The site on this enterochelin esterase from Alicyclobacillus poses a problem of mixed chemistry. Arginines and lysines sit among threonines, glutamines and exposed backbone, with scattered nonpolar patches, so a binder must cover the greasy spots while supplying partners for the polar groups it buries.

Target sequence: MSELHPRKVASHVITSRALGGEERALKVFVPPVAEGHGPLPVVYCHDGIEFFTHGRTATIAHQLMSQGQLPPFYIVGIAVNLDKRRDDYAMDGKRHRQYLQFVAEECIPYLDAMYPMDDHARYMAGISLGAVATLSFVLTYPQWFHRTILFSGAYFPEYQRRIEQEPDLSRLAAYMFIGDEEAQAQTPSGVYDFLSYNQSMRDLLIDRGADITYRVGPGNHIWGVWQKQIPDALIWLANRDR

Starting binder, a three-helix miniprotein of 65 residues: MKSEIDKVEKKFEKYMDDENYTKEDLEELLKELKELRKKYPNNPEAYFQLQNMIVILEELLKELK

A model of the two together, with the target as the first chain:
Amino acid sequence: MSELHPRKVASHVITSRALGGEERALKVFVPPVAEGHGPLPVVYCHDGIEFFTHGRTATIAHQLMSQGQLPPFYIVGIAVNLDKRRDDYAMDGKRHRQYLQFVAEECIPYLDAMYPMDDHARYMAGISLGAVATLSFVLTYPQWFHRTILFSGAYFPEYQRRIEQEPDLSRLAAYMFIGDEEAQAQTPSGVYDFLSYNQSMRDLLIDRGADITYRVGPGNHIWGVWQKQIPDALIWLANRDR
Amino acid sequence: MKSEIDKVEKKFEKYMDDENYTKEDLEELLKELKELRKKYPNNPEAYFQLQNMIVILEELLKELK
């Protein structure tokens, strides 16, 4: 006889020293497993509230796990401060270094004390500039984030030039998605050819030895399109040798 | 304008968080979002915020038969 495990999402707030006393909300999807199991993998999502509310990531993950189509892992949503999103996420952002420290030195240890998360299986996900932030974590913490989910990355030429400086990214496996309408991607800050930027970044990462799964699908630069990719991306994330 | 859209977004977020809604609830919210989109036709920030919610609700309504 099996038990029904309801979807479990916990909320936390951290007051960040690295971010000057700023409070940041966290959402944690707790996988449906028996108490006392050993450590499980974890994926950290930038734009973390939106990954839950717009991406429906916890609902999708819970359904797939309950149906036996996805092994269990934790999903963490790290809330964005929209007023400072570029400052935090862009590699050249005014607070980028402090955001890296907040996640690595405050957020991760806080969660490790509360949940049995596997410190050898930390993954990361981001959309747009959040994908740029994800790549920055890969570059800064070579011991972590070897599998990443990258949706519609805002890979402006300066971020491509940063990747060009890396001699070897063979440790990286990435699921990259781009919408086929994103040659004219409309954003609050302007219209960009993200389709070309994603093609260029894919090629740069492959040239540096990264294992790239590259998807092009219908749609533009918007959460409805990214939500549709969540099931395939999560199945990809879990489809590694342990 | 921001206050109006932010209030409707809070309602959207609550529905997505607790999943305690009917098809009629989502249809009513979708109508409200589309009216706000018409009210601010030349504001890229408002369009982006509203459109992200509209597309999600449209897909959910297809799933609810």

Initially, the binder's first helix and following loop meet target Arg7, Lys27, Thr53, His54 and Thr59. Its third helix runs past target Pro188, the stretch from Ile222 to Lys228, His54 and Arg56. All structures and binding outcomes here are computed, and none is measured. Each design makes one mutation in the incumbent, the best design so far.

## Design 1: position 55

With serine in place of Val55, on the binder's third helix, predicted affinity rises. Valine only grazes target Ile222 and Gly224, whereas serine hydrogen-bonds to the Gly224 backbone. Giving that backbone a polar partner seems to outweigh the accompanying loss of the salt bridge from binder Glu59 to target Lys228. Ser55 is carried forward.

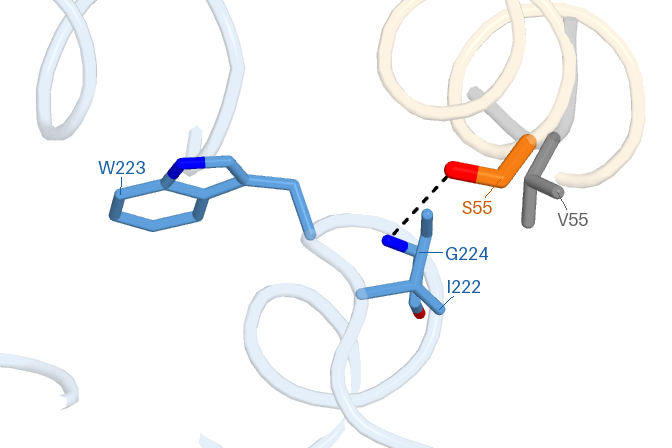
Serine (new, orange) in place of Val55 (old, gray), with target Ile222, Trp223 and Gly224 in blue. The close-ups each come from a single predicted structure, whose polar contacts are dashed; the text goes by what most predictions agree on, which may be fewer bonds.

## Design 2: position 16

Asparagine in place of Met16, on the first helix, sends computed binding sharply down. Methionine rests against target Thr53; asparagine keeps that contact and adds a hydrogen bond to its backbone, while binder Ser55 gains contact with target Ile222. These contacts do not explain the fall, though desolvating an amide here may be costly. Met16 stays.

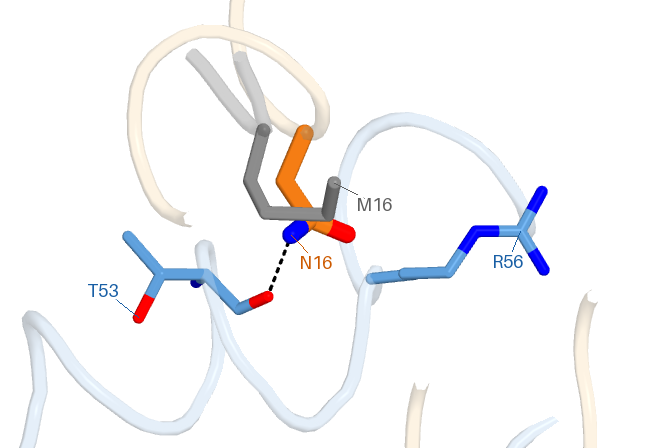
Asparagine in place of Met16, with target Thr53 and Arg56.

## Design 3: position 13

Aspartate in place of Glu13 leaves predicted binding essentially unchanged. Both acids lie against target Thr53 from the first helix, so the extra methylene appears dispensable. The incumbent stands.

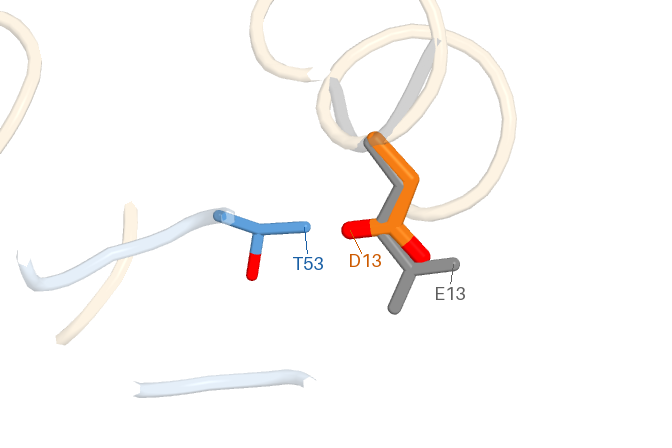
Aspartate in place of Glu13, with target Thr53.

## Design 4: position 19

Aspartate in place of Glu19, in the binder's loop, ranks about level with the incumbent. Glutamate forms a salt bridge with target Arg7 and a hydrogen bond with Thr59; the shorter acid hardly reaches either. New contacts, binder Met16 with target Arg56 and binder Ser55 with target Ile222, may compensate, or the lost bonds may be worth little. Glu19 remains.

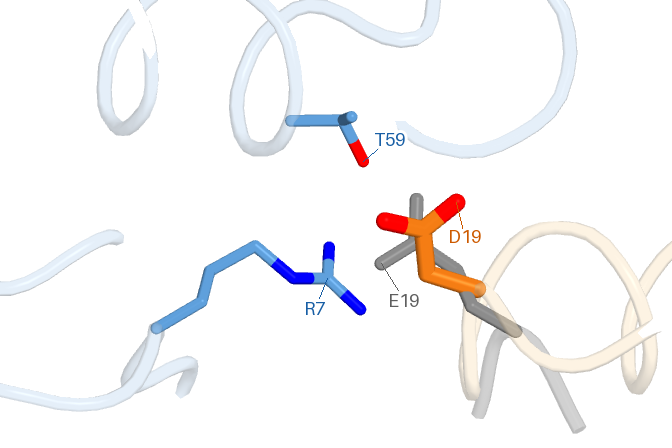
Aspartate in place of Glu19, with target Arg7 and Thr59.

## Design 5: position 48

Methionine in place of Phe48, on the third helix, makes little difference to computed binding. The flexible chain meets target Pro188 as the ring does, suggesting that aromaticity is unnecessary. Binder Glu45 also reaches Pro188, and Ser55 touches target Ile222. The mutation is not kept.

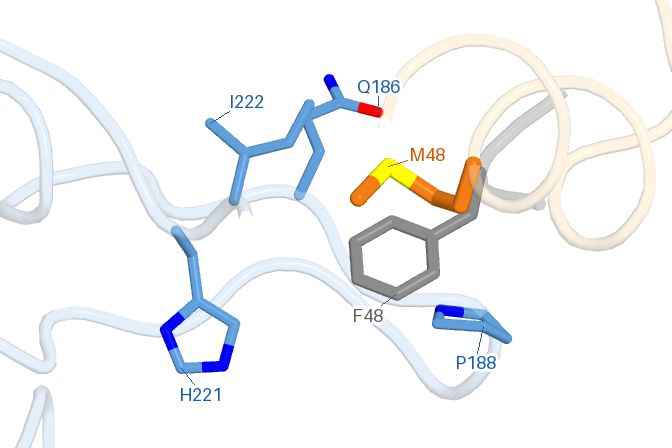
Methionine in place of Phe48, with target Gln186, Pro188, His221 and Ile222.

## Design 6: position 55

With alanine in place of Ser55, predicted affinity falls. Removing the hydroxyl removes the hydrogen bond to target Gly224, and binder Ile56 loses contact with target Trp223. The salt bridge from binder Glu59 to target Lys228 returns without rescuing the design. Since serine beats both valine and alanine, its hydroxyl probably matters more than its small size. Ser55 stays.

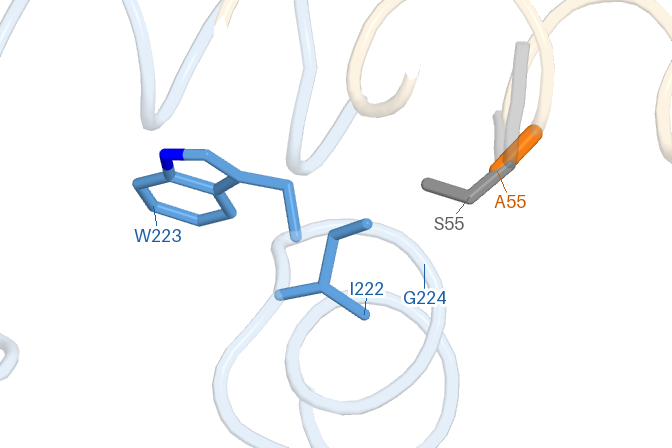
Alanine in place of Ser55, with target Ile222, Trp223 and Gly224.

## Design 7: position 48

Glutamine in place of Phe48 scores about the same as the incumbent. It preserves the contact with target Pro188, which apparently accepts a polar neighbour as readily as a hydrophobic one. Phenylalanine is retained.

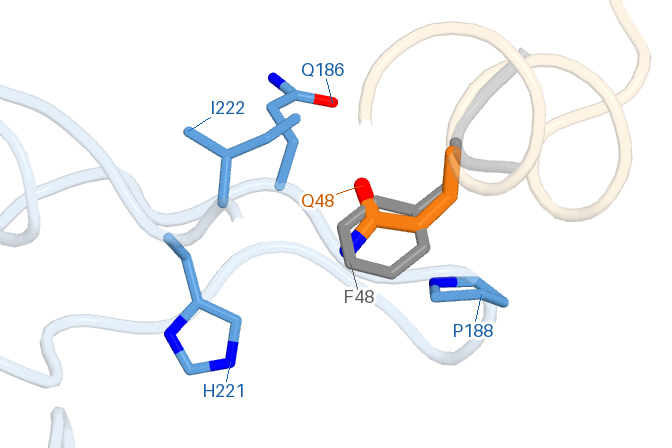
Glutamine in place of Phe48, with target Gln186, Pro188, His221 and Ile222.

## Design 8: position 59

Asparagine in place of the binder's Glu59 improves predicted binding. In the incumbent, this third-helix glutamate touches target Lys228 without a salt bridge. Asparagine keeps the contact and adds hydrogen bonds to target Gln227 and the Gly224 backbone, while binder Glu19 lies less closely against target Arg7. A short amide, able to donate as well as accept, seems to suit these partners better than a carboxylate. The new incumbent carries Ser55 and Asn59.

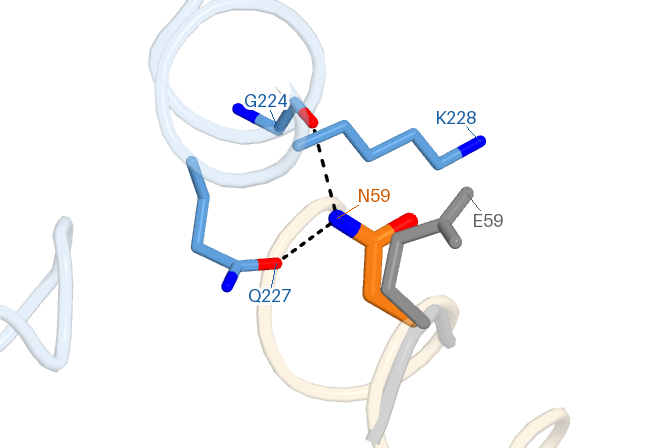
Asparagine in place of Glu59, with target Gly224, Gln227 and Lys228.

## Design 9: position 48

Glutamine in place of Phe48, now alongside Asn59, leaves computed binding roughly where it was. In this incumbent the ring spans target Gln186, Thr187 and Pro188. Glutamine reaches only the proline, which binder Glu45 also touches, so the ring's wider coverage seems to add little. Phe48 stays.

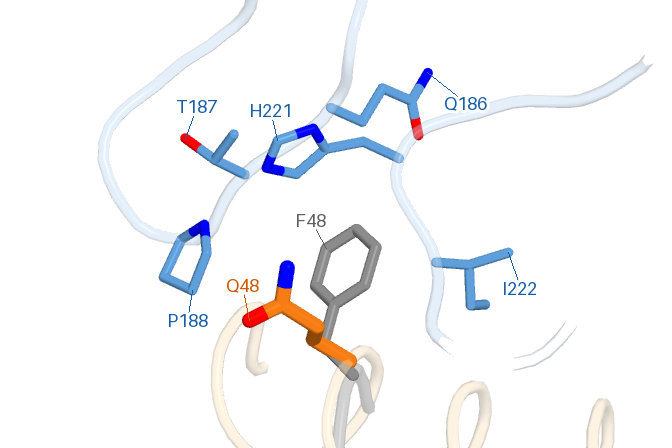
Glutamine in place of Phe48, with target Gln186, Thr187, Pro188, His221 and Ile222.

## Design 10: position 35

Predicted affinity holds steady with alanine in place of Glu35. Neither side chain on this second helix makes a lasting contact with the target, which fits the neutral result. The incumbent is unaltered.

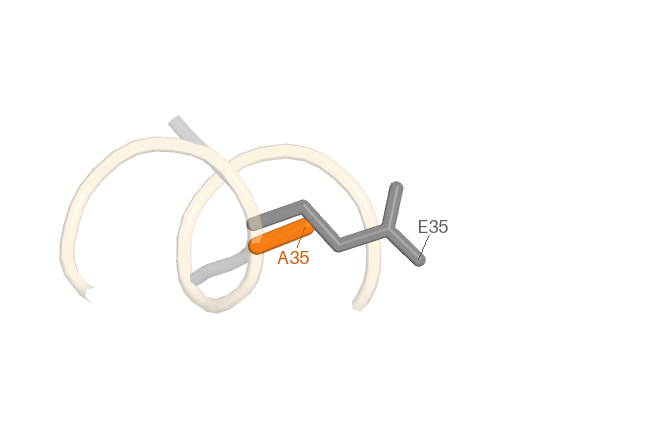
Alanine in place of Glu35, with no target residue near enough to draw.

## Design 11: position 60

Phenylalanine in place of Leu60, on the third helix, ranks lower than the incumbent. Both residues lie against target Arg56, and binder Glu19 regains close contact with target Arg7. Aromatic rings can stack on arginine, but the bulkier, stiffer side chain may fit poorly here; the contacts alone do not show why. Leu60 is kept.

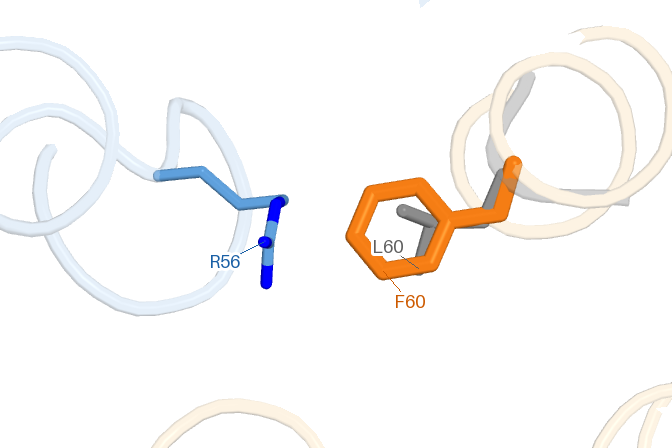
Phenylalanine in place of Leu60, with target Arg56.

## Design 12: position 17

With glutamate in place of Asp17, on the first helix, predicted binding is effectively unchanged. Either acid forms a salt bridge with target Lys27, whose flexibility probably absorbs the difference in length, and the backbone hydrogen bond to target Arg7 persists. Asp17 remains.

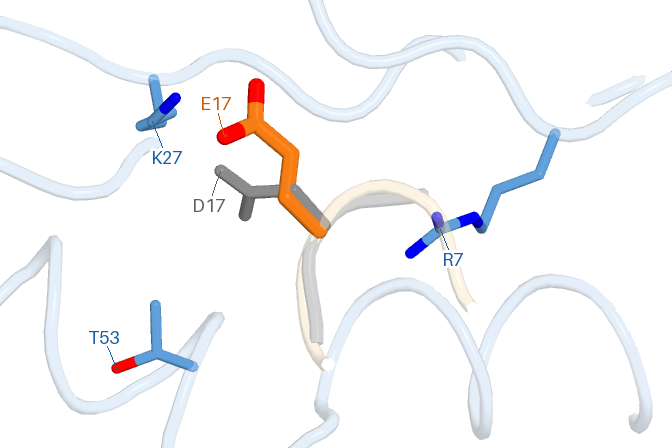
Glutamate in place of Asp17, with target Arg7, Lys27 and Thr53.

## Design 13: position 51

Methionine in place of Gln51, on the third helix, scores on a par with the incumbent. These similarly long side chains both lean on target Ile222, and greater hydrophobicity brings no evident benefit. Gln51 stays.

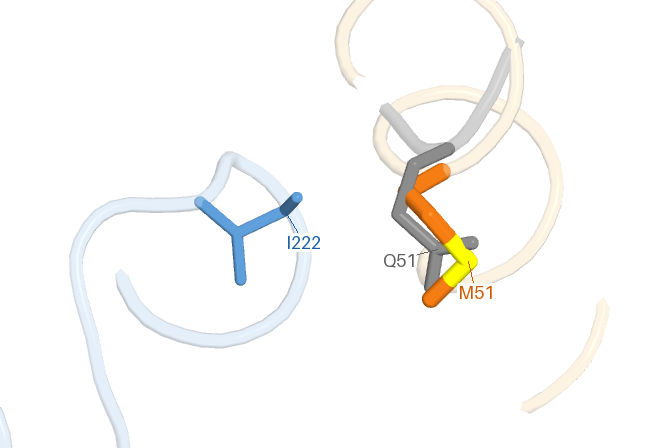
Methionine in place of Gln51, with target Ile222.

## Design 14: position 16

Alanine in place of Met16 scarcely moves computed binding. Even a methyl group maintains contact with target Thr53, while contact with target Ile222 passes from binder Asn52 to Ser55. The large penalty for asparagine therefore probably reflects something it introduces, perhaps polarity or shape, more than the loss of methionine's bulk. The incumbent holds.

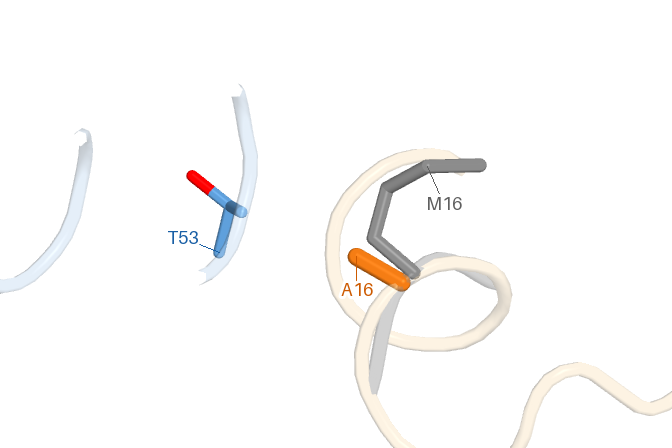
Alanine in place of Met16, with target Thr53.

## Design 15: position 48

Asparagine in place of Phe48 ranks neither higher nor lower to any clear degree. It gives up target Gln186 and Thr187 but still touches Pro188, as every residue tried here does, which may explain the position's tolerance. Phe48 is retained.

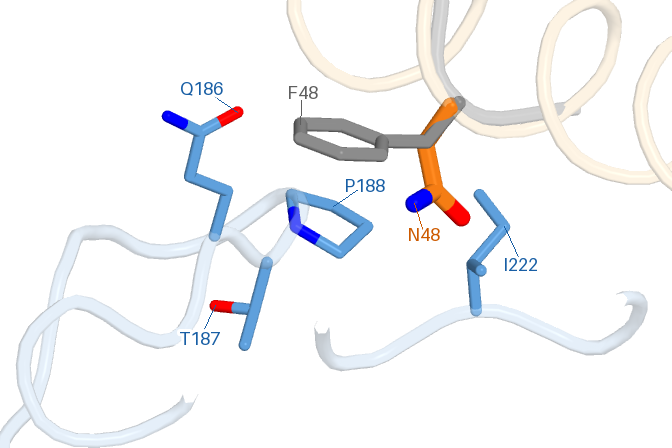
Asparagine in place of Phe48, with target Gln186, Thr187, Pro188 and Ile222.

## The resulting design

The best design overall is design 8, with serine in place of Val55 and asparagine in place of Glu59. Its predicted affinity is far above that of the start, and its interface is modelled with confidence.

Final sequence: MKSEIDKVEKKFEKYMDDENYTKEDLEELLKELKELRKKYPNNPEAYFQLQNMISILENLLKELK

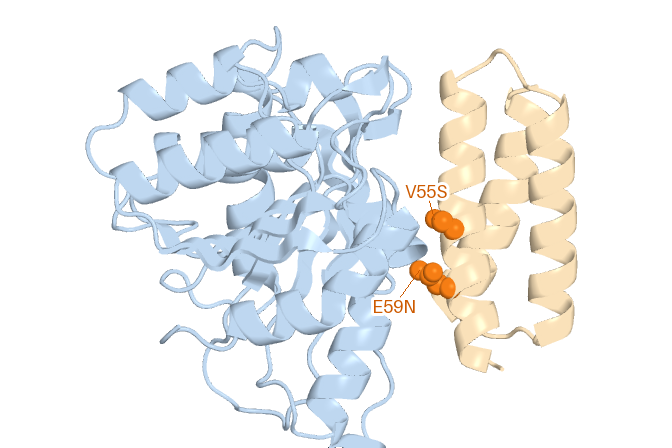
The whole final complex, with the target pale blue, the binder pale orange and the mutated side chains as orange spheres.

## What this target wants

The predictions favor short, neutral hydrogen-bonding side chains where the binder's third helix passes target Gly224: serine at 55 for the backbone, and asparagine at 59 for both that backbone and Gln227. Beside them, binder Asn52 bonds to the target's Trp223 backbone and Ile56 meets His54, Trp223 and Gln227, though neither position is varied.

Around target Thr53, binder Phe12 and a nonpolar residue at 16, methionine or alanine, supply the packing along with an acid at 13. Acids at binder 17, 19 and 63 pair with target Lys27, Arg7 and Arg56 respectively. Either acid serves at 13, 17 and 19, and 63 is untested. Positions 35, 48 and 51 tolerate every substitution tried.

The predictions disfavor valine or alanine at 55, glutamate at 59, phenylalanine at 60 and, most strongly, asparagine at 16. The same amide that helps beside target Gly224 is costly beside Thr53, so an added hydrogen bond does not by itself promise better predicted binding.